# Fitting a helical minibinder to a bacterial excisionase

The starting design was a 93-residue minibinder that laid its second and third helices against Xis, a bacterial DNA-binding excisionase. Every structure and binding outcome described here was computed, and none was measured.

Target sequence: MPEQTPARAPLWTVHDLARYLGVPVNTIYKWRTTGDGPPSLKVGRHVRYREQDVTTWLTTCGNQTHE

Starting design: SLAEAAQRRRQRRIIRRLKKLLRTLKRVRRKYAGAKLSKKTRKRLRLIIEAIEDLIDDAEEGGIIIEPSDYAYLFSESGKVIAAIKREAAANQ

A model of the two together, with the target as the first chain:
């Protein structure tokens, strides 16, 4: 979990995302190749995630199982 | 401590294995650079290389301790991608 809260939220690593979602890192990498996870960014060779994109993606996941 | 030393040795071994896998995938990419591969297979190769690079870099730069469950998929997927590349290259000869 990121400790800083700047005016613009820091980008998450794959490990940050896995911790936030409660899934193994392995699952995050699998999602990237299957196309199932939240959108990601490349910063050089690093895979990163914006918190807002993850939150938006979670909303779409919830809508599929909610009545 | 002895536990900390053992963890560092295990970590170095995992990183070495991941770097070897990465070299293998890059060698396959070079060998089949001229082959007619499906867009799906090309994307799978790119994404698996990116994932392995990300994991190695996060471990070496960010101090992340790699657990076995963190990379099992990377080895499995790499094997499947290499097989797909070889199959598609042979089919399009």
């Amino acid at each position: 979990m990121p400790e800083q809260t700047p005016a613009r939220a820091p980008l998450w690593t794959v490990h940050d995302l896995a911790r936030y979602l409660g899934v193994p890192v392995n699952t995050i990498y699998k999602w990237r190749t299957t196309g199932d996870g939240p959108p990601s960014l490349k910063v050089g060779r690093h895979v990163r995630y914006r918190e807002q994109d993850v939150t938006t993606w979670l909303t779409t996941c919830g809508n599929q199982t909610h009545e | 401590s002895l536990a900390e030393a053992a963890q560092r040795r295990r970590q170095r071994r995992i990183i070495r294995r991941l770097k070897k896998l990465l070299r293998t995938l890059k060698r396959v990419r070079r060998k089949y650079a001229g082959a007619k591969l499906s867009k799906k297979t090309r994307k799978r190769l790119r994404l698996i290389i990116e994932a392995i690079e990300d994991l190695i870099d996060d471990a070496e730069e960010g101090g992340i301790i790699i657990e076995p469950s963190d990379y099992a998929y990377l080895f499995s997927e790499s094997g499947k991608v290499i097989a797909a590349i070889k199959r598609e290259a042979a089919a399009n000869q």

Helix 2 supplied most of the interface. Its Leu47, Ala51 and Leu55 rested along the target helix bearing Tyr29, Arg32 and Thr33, while its acidic Glu50, Asp54, Asp57 and Asp58 met the target's basic Arg32, Lys42, Arg45 and Arg48. In the binder's next loop, Ile64 touched target His15. From helix 3, Asp70, Tyr73 and Leu74 covered the target between Val25 and Thr33.

A script chose the swaps, and each mutant was built on the running best and compared with it.

## Helix 2 and the target's basic residues

The first mutant combined K43R and I48T, both in helix 2, and was a better predicted binder. Lys43 had made no steady contact, whereas Arg43 hydrogen-bonded to the backbone of target Arg32 and Thr33. Ile48 had only grazed target Thr33, and Thr48 had no lasting partner. Arginine's long reach and broad hydrogen-bonding tip offer a plausible explanation, although the swaps were not tested separately. Both were carried forward.

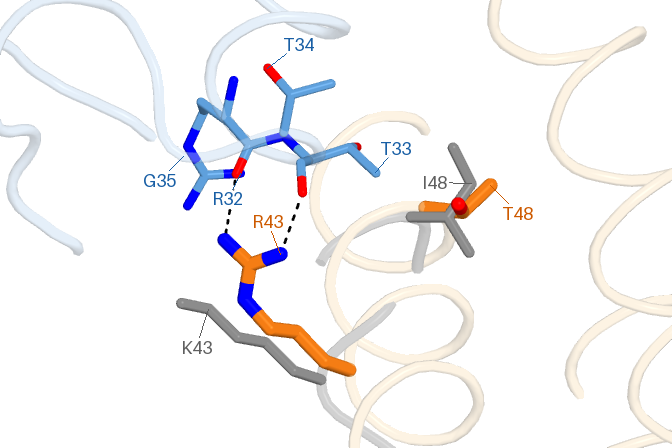
K43R and I48T near target Arg32, Thr33, Thr34 and Gly35, with old side chains in gray, new ones in orange and target residues in blue. In every panel, a dashed line is a polar contact in that particular model; the text goes by what most predictions agree on, which may be fewer bonds.

With D57R in helix 2 and Y73F in helix 3, predicted affinity fell sharply. Asp57 had formed a salt bridge with target Arg45, and Tyr73 had hydrogen-bonded to target Thr33. The mutant could not be placed reliably on the target. Setting one arginine against another may have caused repulsion, but this pair alone could not separate that from the loss of the tyrosine hydroxyl.

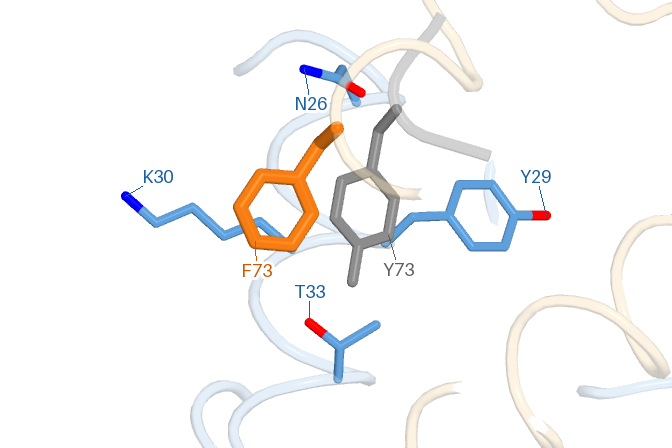
Y73F beside target Asn26, Tyr29, Lys30 and Thr33.

The single swap D57H gave a far poorer predicted binder. Histidine still lay against target Arg45 and His46, but the salt bridge to Arg45 was gone. Filling the space was apparently not enough, which suggests that the negative charge mattered here.

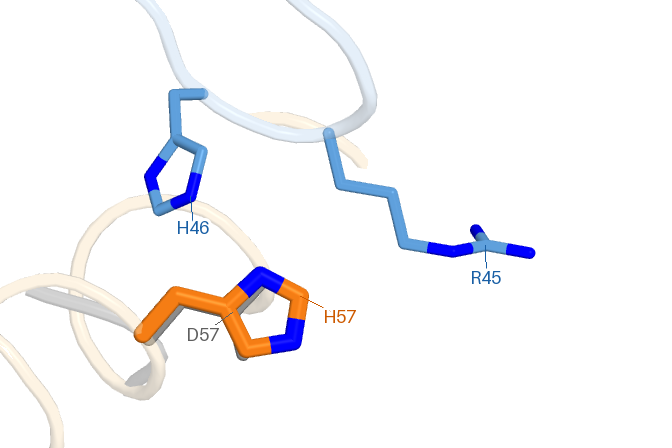
D57H next to target Arg45 and His46.

Pairing D57S with D70Y lowered predicted affinity steeply, and no dependable pose emerged. Serine lacked the charge to pair with target Arg45. In helix 3, a bulky ring replaced an aspartate that had hydrogen-bonded to target His15 and touched Val25. Either change could have contributed.

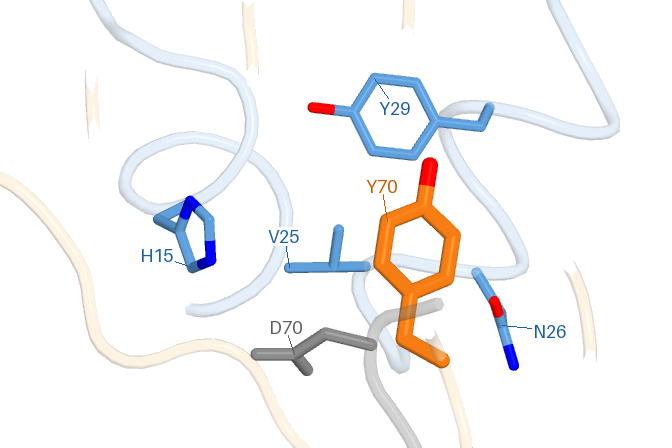
D70Y, with the mutant laid onto the earlier design's pose, near target His15, Val25, Asn26 and Tyr29.

R43K and L55V together made a poorer predicted binder. Returning to lysine removed the hydrogen bonds to the backbone of target Arg32 and Thr33, while the smaller Val55 still touched target Tyr29. The pose shifted, and binder Glu50 lost its salt bridge to target Arg32. This fitted a useful role for Arg43, though valine may have shared the blame.

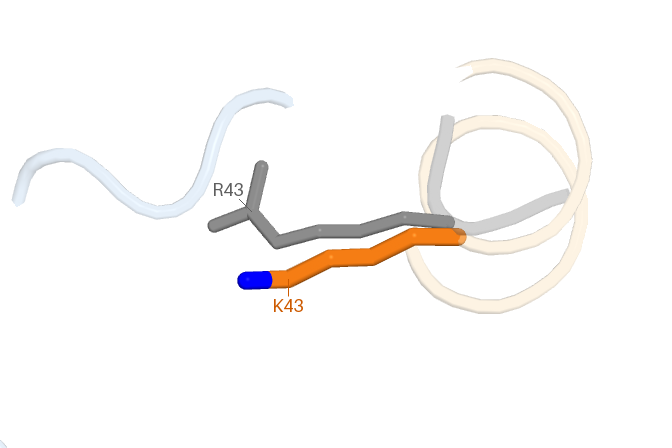
R43K, with the old binder laid onto the new pose and no target residue close enough to be drawn.

## Beside the target's strand

When D54V was combined with I64N, predicted affinity fell a long way. Asp54, in helix 2, had tied the target's helix and strand together, hydrogen-bonding to Tyr29 and the backbone of Val47 and forming a salt bridge with Arg48. Valine kept only the nonpolar contact with Val47. In the binder's loop, Asn64 gained a hydrogen bond to target His15, and elsewhere Arg43 switched to the backbone of target Thr34. Losing the aspartate's polar network seemed the likeliest cause.

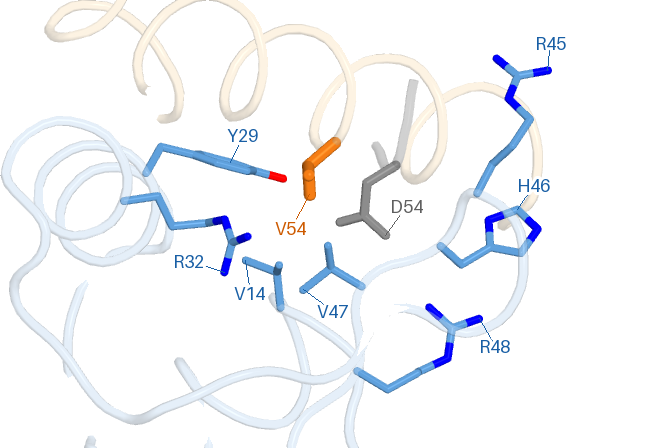
D54V among target Tyr29, His46, Val47 and Arg48.

D54K on its own was a much poorer predicted binder, with no trustworthy placement on the target. A lysine side chain cannot accept hydrogen bonds as aspartate does, and it would bring positive charge toward target Arg48. Both features probably counted against it.

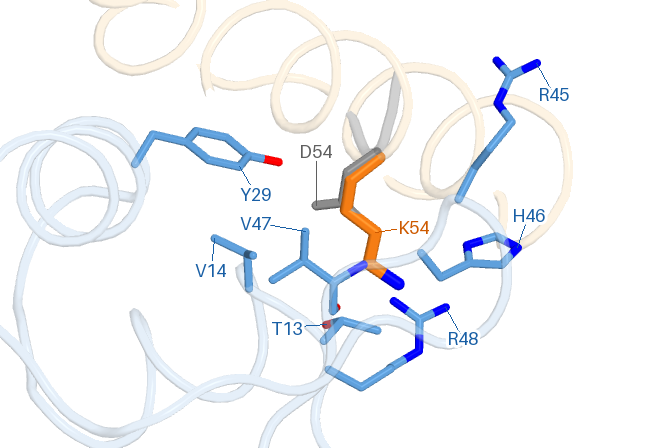
D54K, with the mutant laid onto the earlier design's pose, near target Tyr29, Arg45, Val47 and Arg48.

The mutant carrying D54V and D57Y showed a large fall in predicted affinity. Its pose was too uncertain to read. It lacked the acids that had faced target Arg48 and Arg45, and uncharged side chains presumably suited that basic patch poorly.

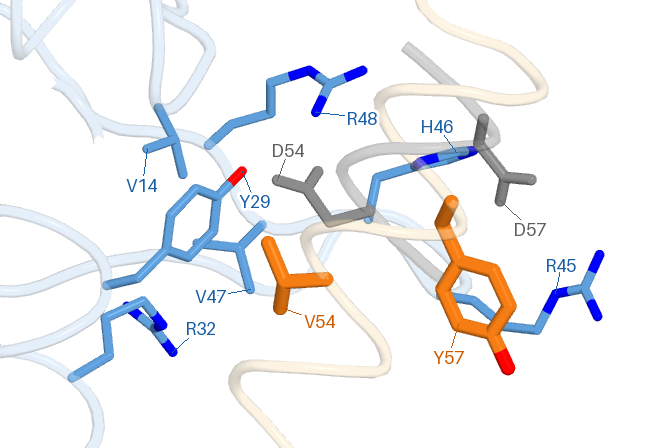
D54V and D57Y facing target Tyr29 and the stretch from Arg45 to Arg48.

## Along the target's helix

L47D, in helix 2, produced a far poorer predicted binder. Leucine had leaned against target Arg32, and the aspartate mutant found no convincing pose. An acid beside an arginine can look attractive, but arginine also has a nonpolar stem. Leucine may have covered that surface in a way a short, charged side chain could not.

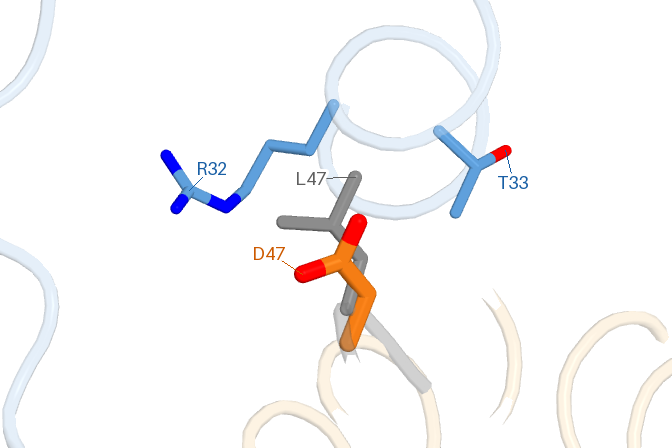
L47D beside target Arg32 and Thr33.

A51N, one turn further along, produced a far better predicted binder. Alanine had simply rested against target Tyr29. Asparagine kept that contact and added hydrogen bonds to the backbone of Tyr29 and to target Arg32, while binder Leu47 regained a contact with target Thr33. An amide can both donate and accept hydrogen bonds, which probably let it satisfy groups that a methyl could not. This mutant became the running best.

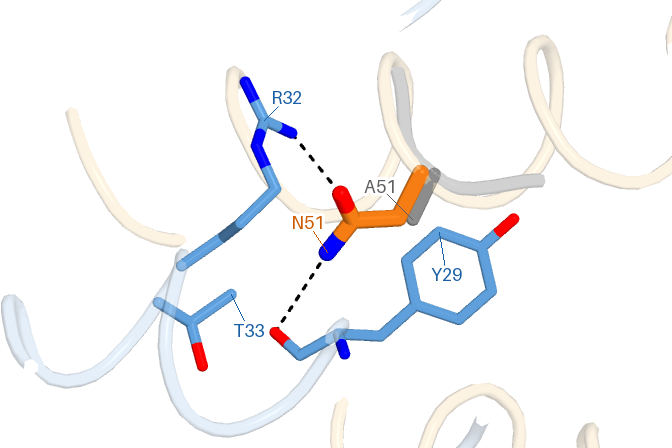
A51N with target Tyr29, Arg32 and Thr33.

Y73F, now tried alone, left predicted affinity about the same. Phenylalanine lost the hydrogen bond to target Thr33 but lay against that residue, as well as Asn26, Tyr29 and Lys30. The hydroxyl thus looked dispensable, pointing to D57R as the likelier problem in the earlier pair. The running best kept Tyr73.

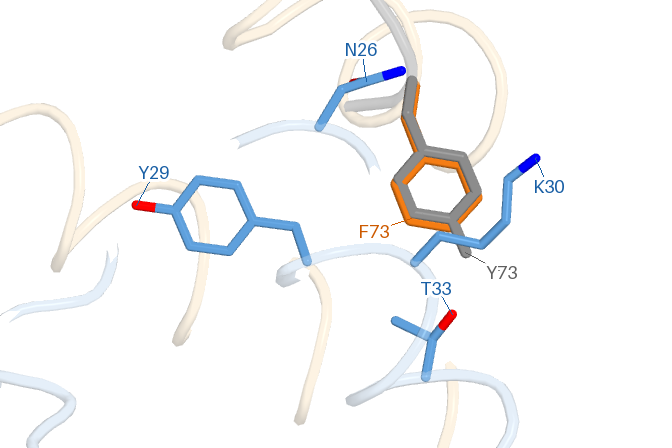
Y73F against target Asn26, Tyr29, Lys30 and Thr33.

With N51F, predicted affinity dropped heavily, and the complex could not be modelled with confidence. Phenylalanine could not reproduce asparagine's hydrogen bonds to target Tyr29 and Arg32. Since alanine had been accommodated without them, the ring was probably also too large for the space.

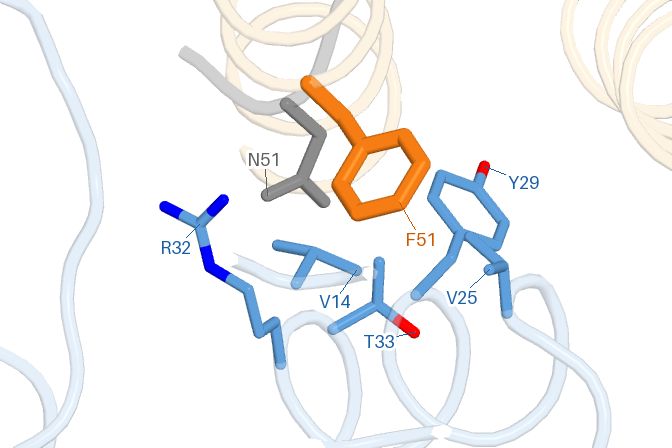
N51F near target Val25, Tyr29, Arg32 and Thr33.

Y73H was neither a better nor a poorer predicted binder, and it was not kept. Histidine preserved the hydrogen bond to target Thr33 and the contacts with Tyr29 and Lys30, although binder Ser69 lost a backbone hydrogen bond to target Asn26. Position 73 seemed content with any of the flat rings tried.

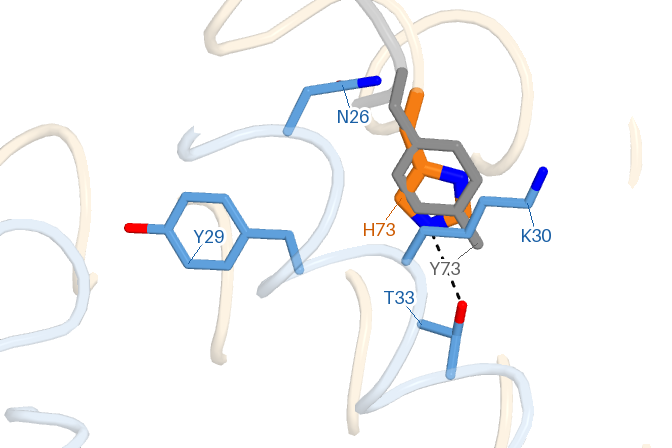
Y73H alongside target Asn26, Tyr29, Lys30 and Thr33.

## Around the target's Tyr29, Arg48 and His15

The D54I mutant was a much poorer predicted binder and had no reliable pose. Isoleucine might have touched target Tyr29 and Val47, but its side chain could not hydrogen-bond to either. As with valine, a greasy substitute appeared unable to do the aspartate's job.

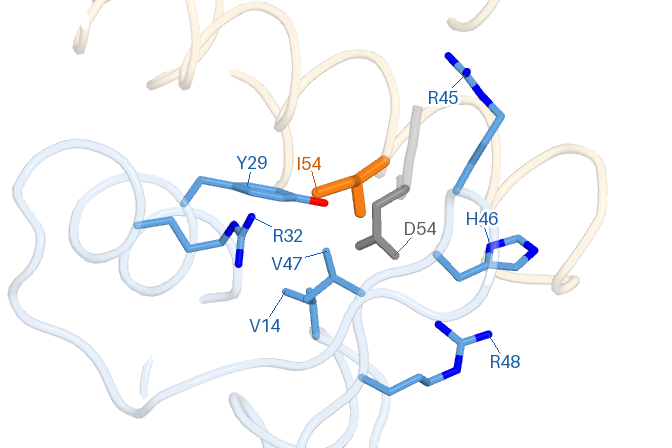
D54I surrounded by target Val14, Tyr29, Val47 and Arg48.

L55K in helix 2 came with E77Q in helix 3, and predicted affinity fell sharply. Lys55 still met target Tyr29, but the backbone hydrogen bond from this position disappeared. Glu77 had only brushed target Thr33, and Gln77 made no steady contact. Helix 3 contacts with target Val25 and Asn26 also rearranged. Putting a charge in leucine's nonpolar spot may have been costly, though neither swap was isolated.

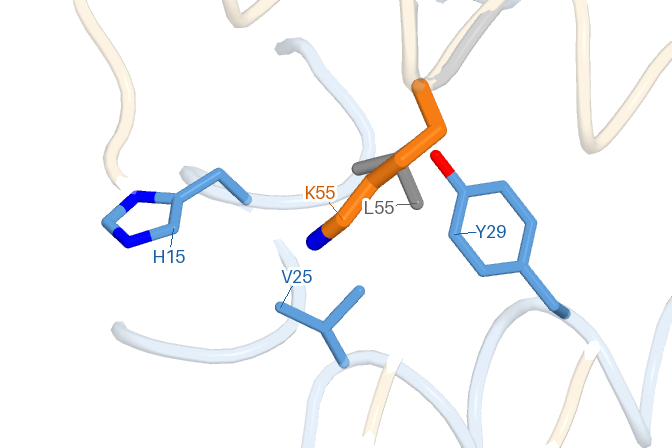
L55K near target His15, Val25 and Tyr29.

Combining D54Y with D58E gave a far poorer predicted binder, whose position on the target was unresolved. Both aspartates had formed salt bridges with target Arg48, and Asp58 had also hydrogen-bonded to target His46. Glutamate kept the charge, so the bulky tyrosine was the stronger suspect, in line with the other swaps at position 54.

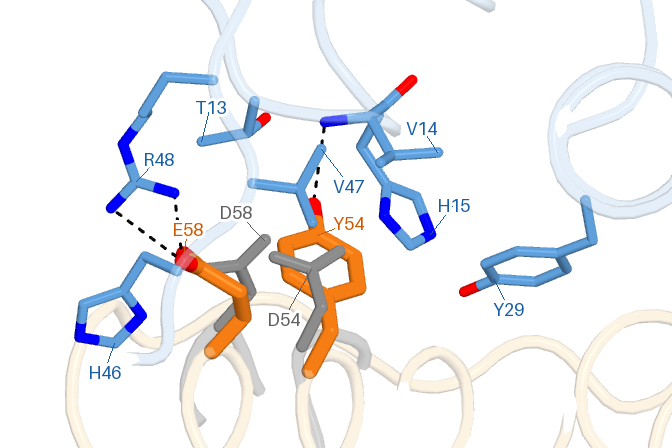
D54Y and D58E by target Tyr29, His46, Val47 and Arg48.

After I64F, in the binder's loop, predicted affinity was essentially unchanged. Phenylalanine sat against target His15 just as isoleucine had, and its larger surface found no new partner. Ile64 stayed.

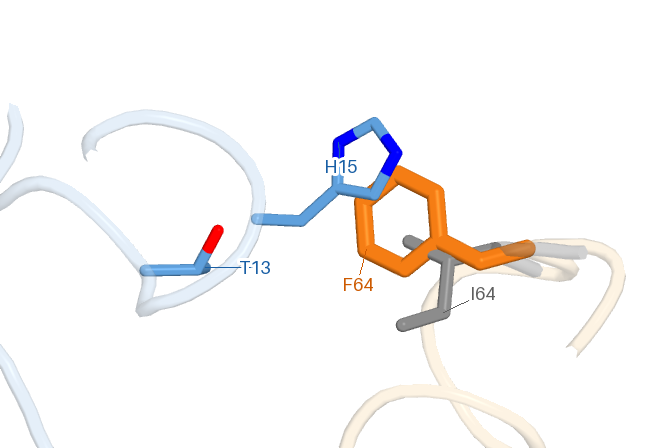
I64F next to target Thr13 and His15.

With D58L, in helix 2, predicted affinity rose. Leucine gave up the hydrogen bond to target His46 and the salt bridge with Arg48, settling against target Thr13 instead. Binder Asp54 lost its own bridge to Arg48 too. Meanwhile, binder Ser69 and Asp70 gained hydrogen bonds to target Asn26, and binder Lys26 no longer sat near the like-charged target Arg45. The benefit may have come from the new nonpolar contact, these wider adjustments or both. This mutant became the running best.

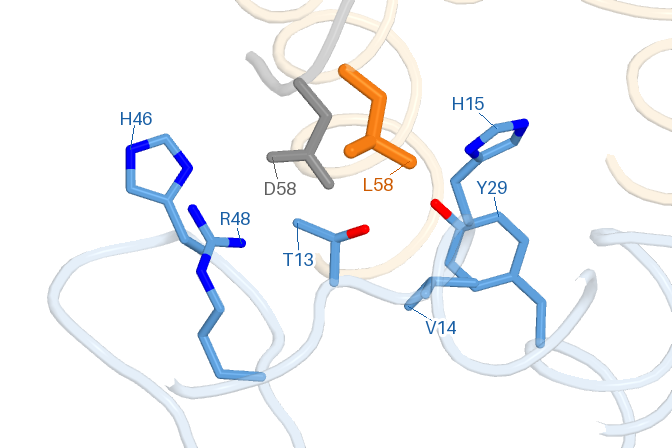
D58L among target Thr13, His15, His46 and Arg48.

R43E together with N51V sent predicted affinity steeply down and left no credible pose. Glutamate could not donate Arg43's hydrogen bonds to the target backbone, and valine could not make Asn51's bonds to target Tyr29 and Arg32. Both losses plausibly mattered, in unknown proportions.

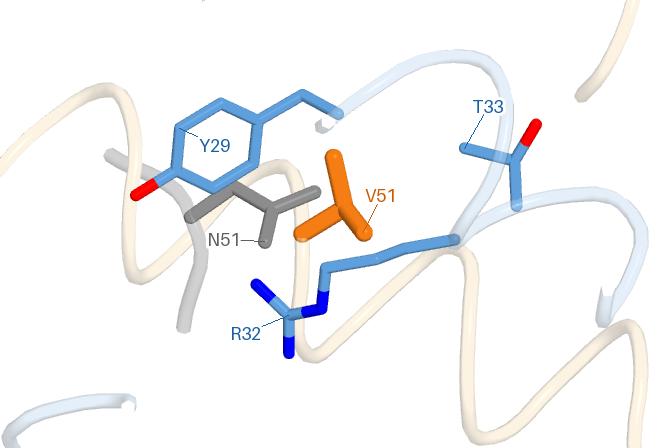
N51V beside target Tyr29, Arg32 and Thr33.

## The interface as a whole

The best design overall carried K43R, I48T, A51N and D58L. It was a far better predicted binder than the start, and its interface was modelled with confidence.

Final design: SLAEAAQRRRQRRIIRRLKKLLRTLKRVRRKYAGAKLSKKTRRRLRLTIENIEDLIDLAEEGGIIIEPSDYAYLFSESGKVIAAIKREAAANQ

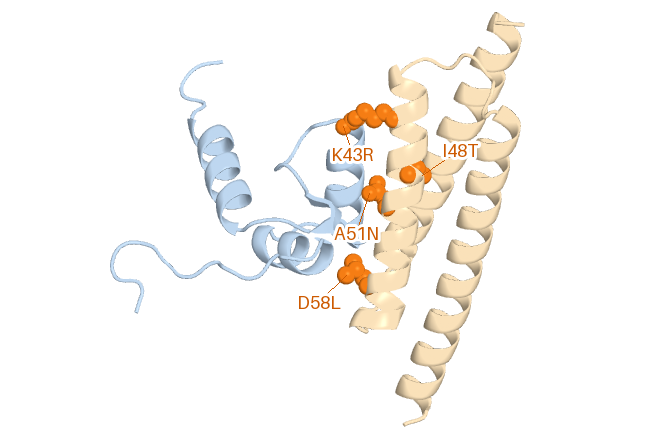
The whole final complex, with the target in pale blue, the binder in pale orange and the side chains that differ from the start as orange spheres.

The predictions favored a binder whose helix 2 made well-placed polar contacts, including to the target's backbone. Asparagine at position 51, bonding to target Tyr29 and Arg32, brought the clearest gain. Aspartate was preferred at 54, probably for its hydrogen bonds to target Tyr29 and Val47, since its salt bridge was absent from the best design. Aspartate was also preferred at 57, opposite target Arg45. Arginine looked useful at 43, although it was only ever changed alongside another residue.

Around these positions, the predictions favored leucine at 47 and 58 and, less certainly, at 55. The periphery was more forgiving, accepting tyrosine, phenylalanine or histidine at 73 and isoleucine or phenylalanine at 64. The computed outcomes argued against replacing the acids at 54 and 57, crowding 51 with a ring or putting an acid at 47. Even on this basic surface, they did not reward an acid beside every target arginine: at both 47 and 58, leucine made the better predicted binder.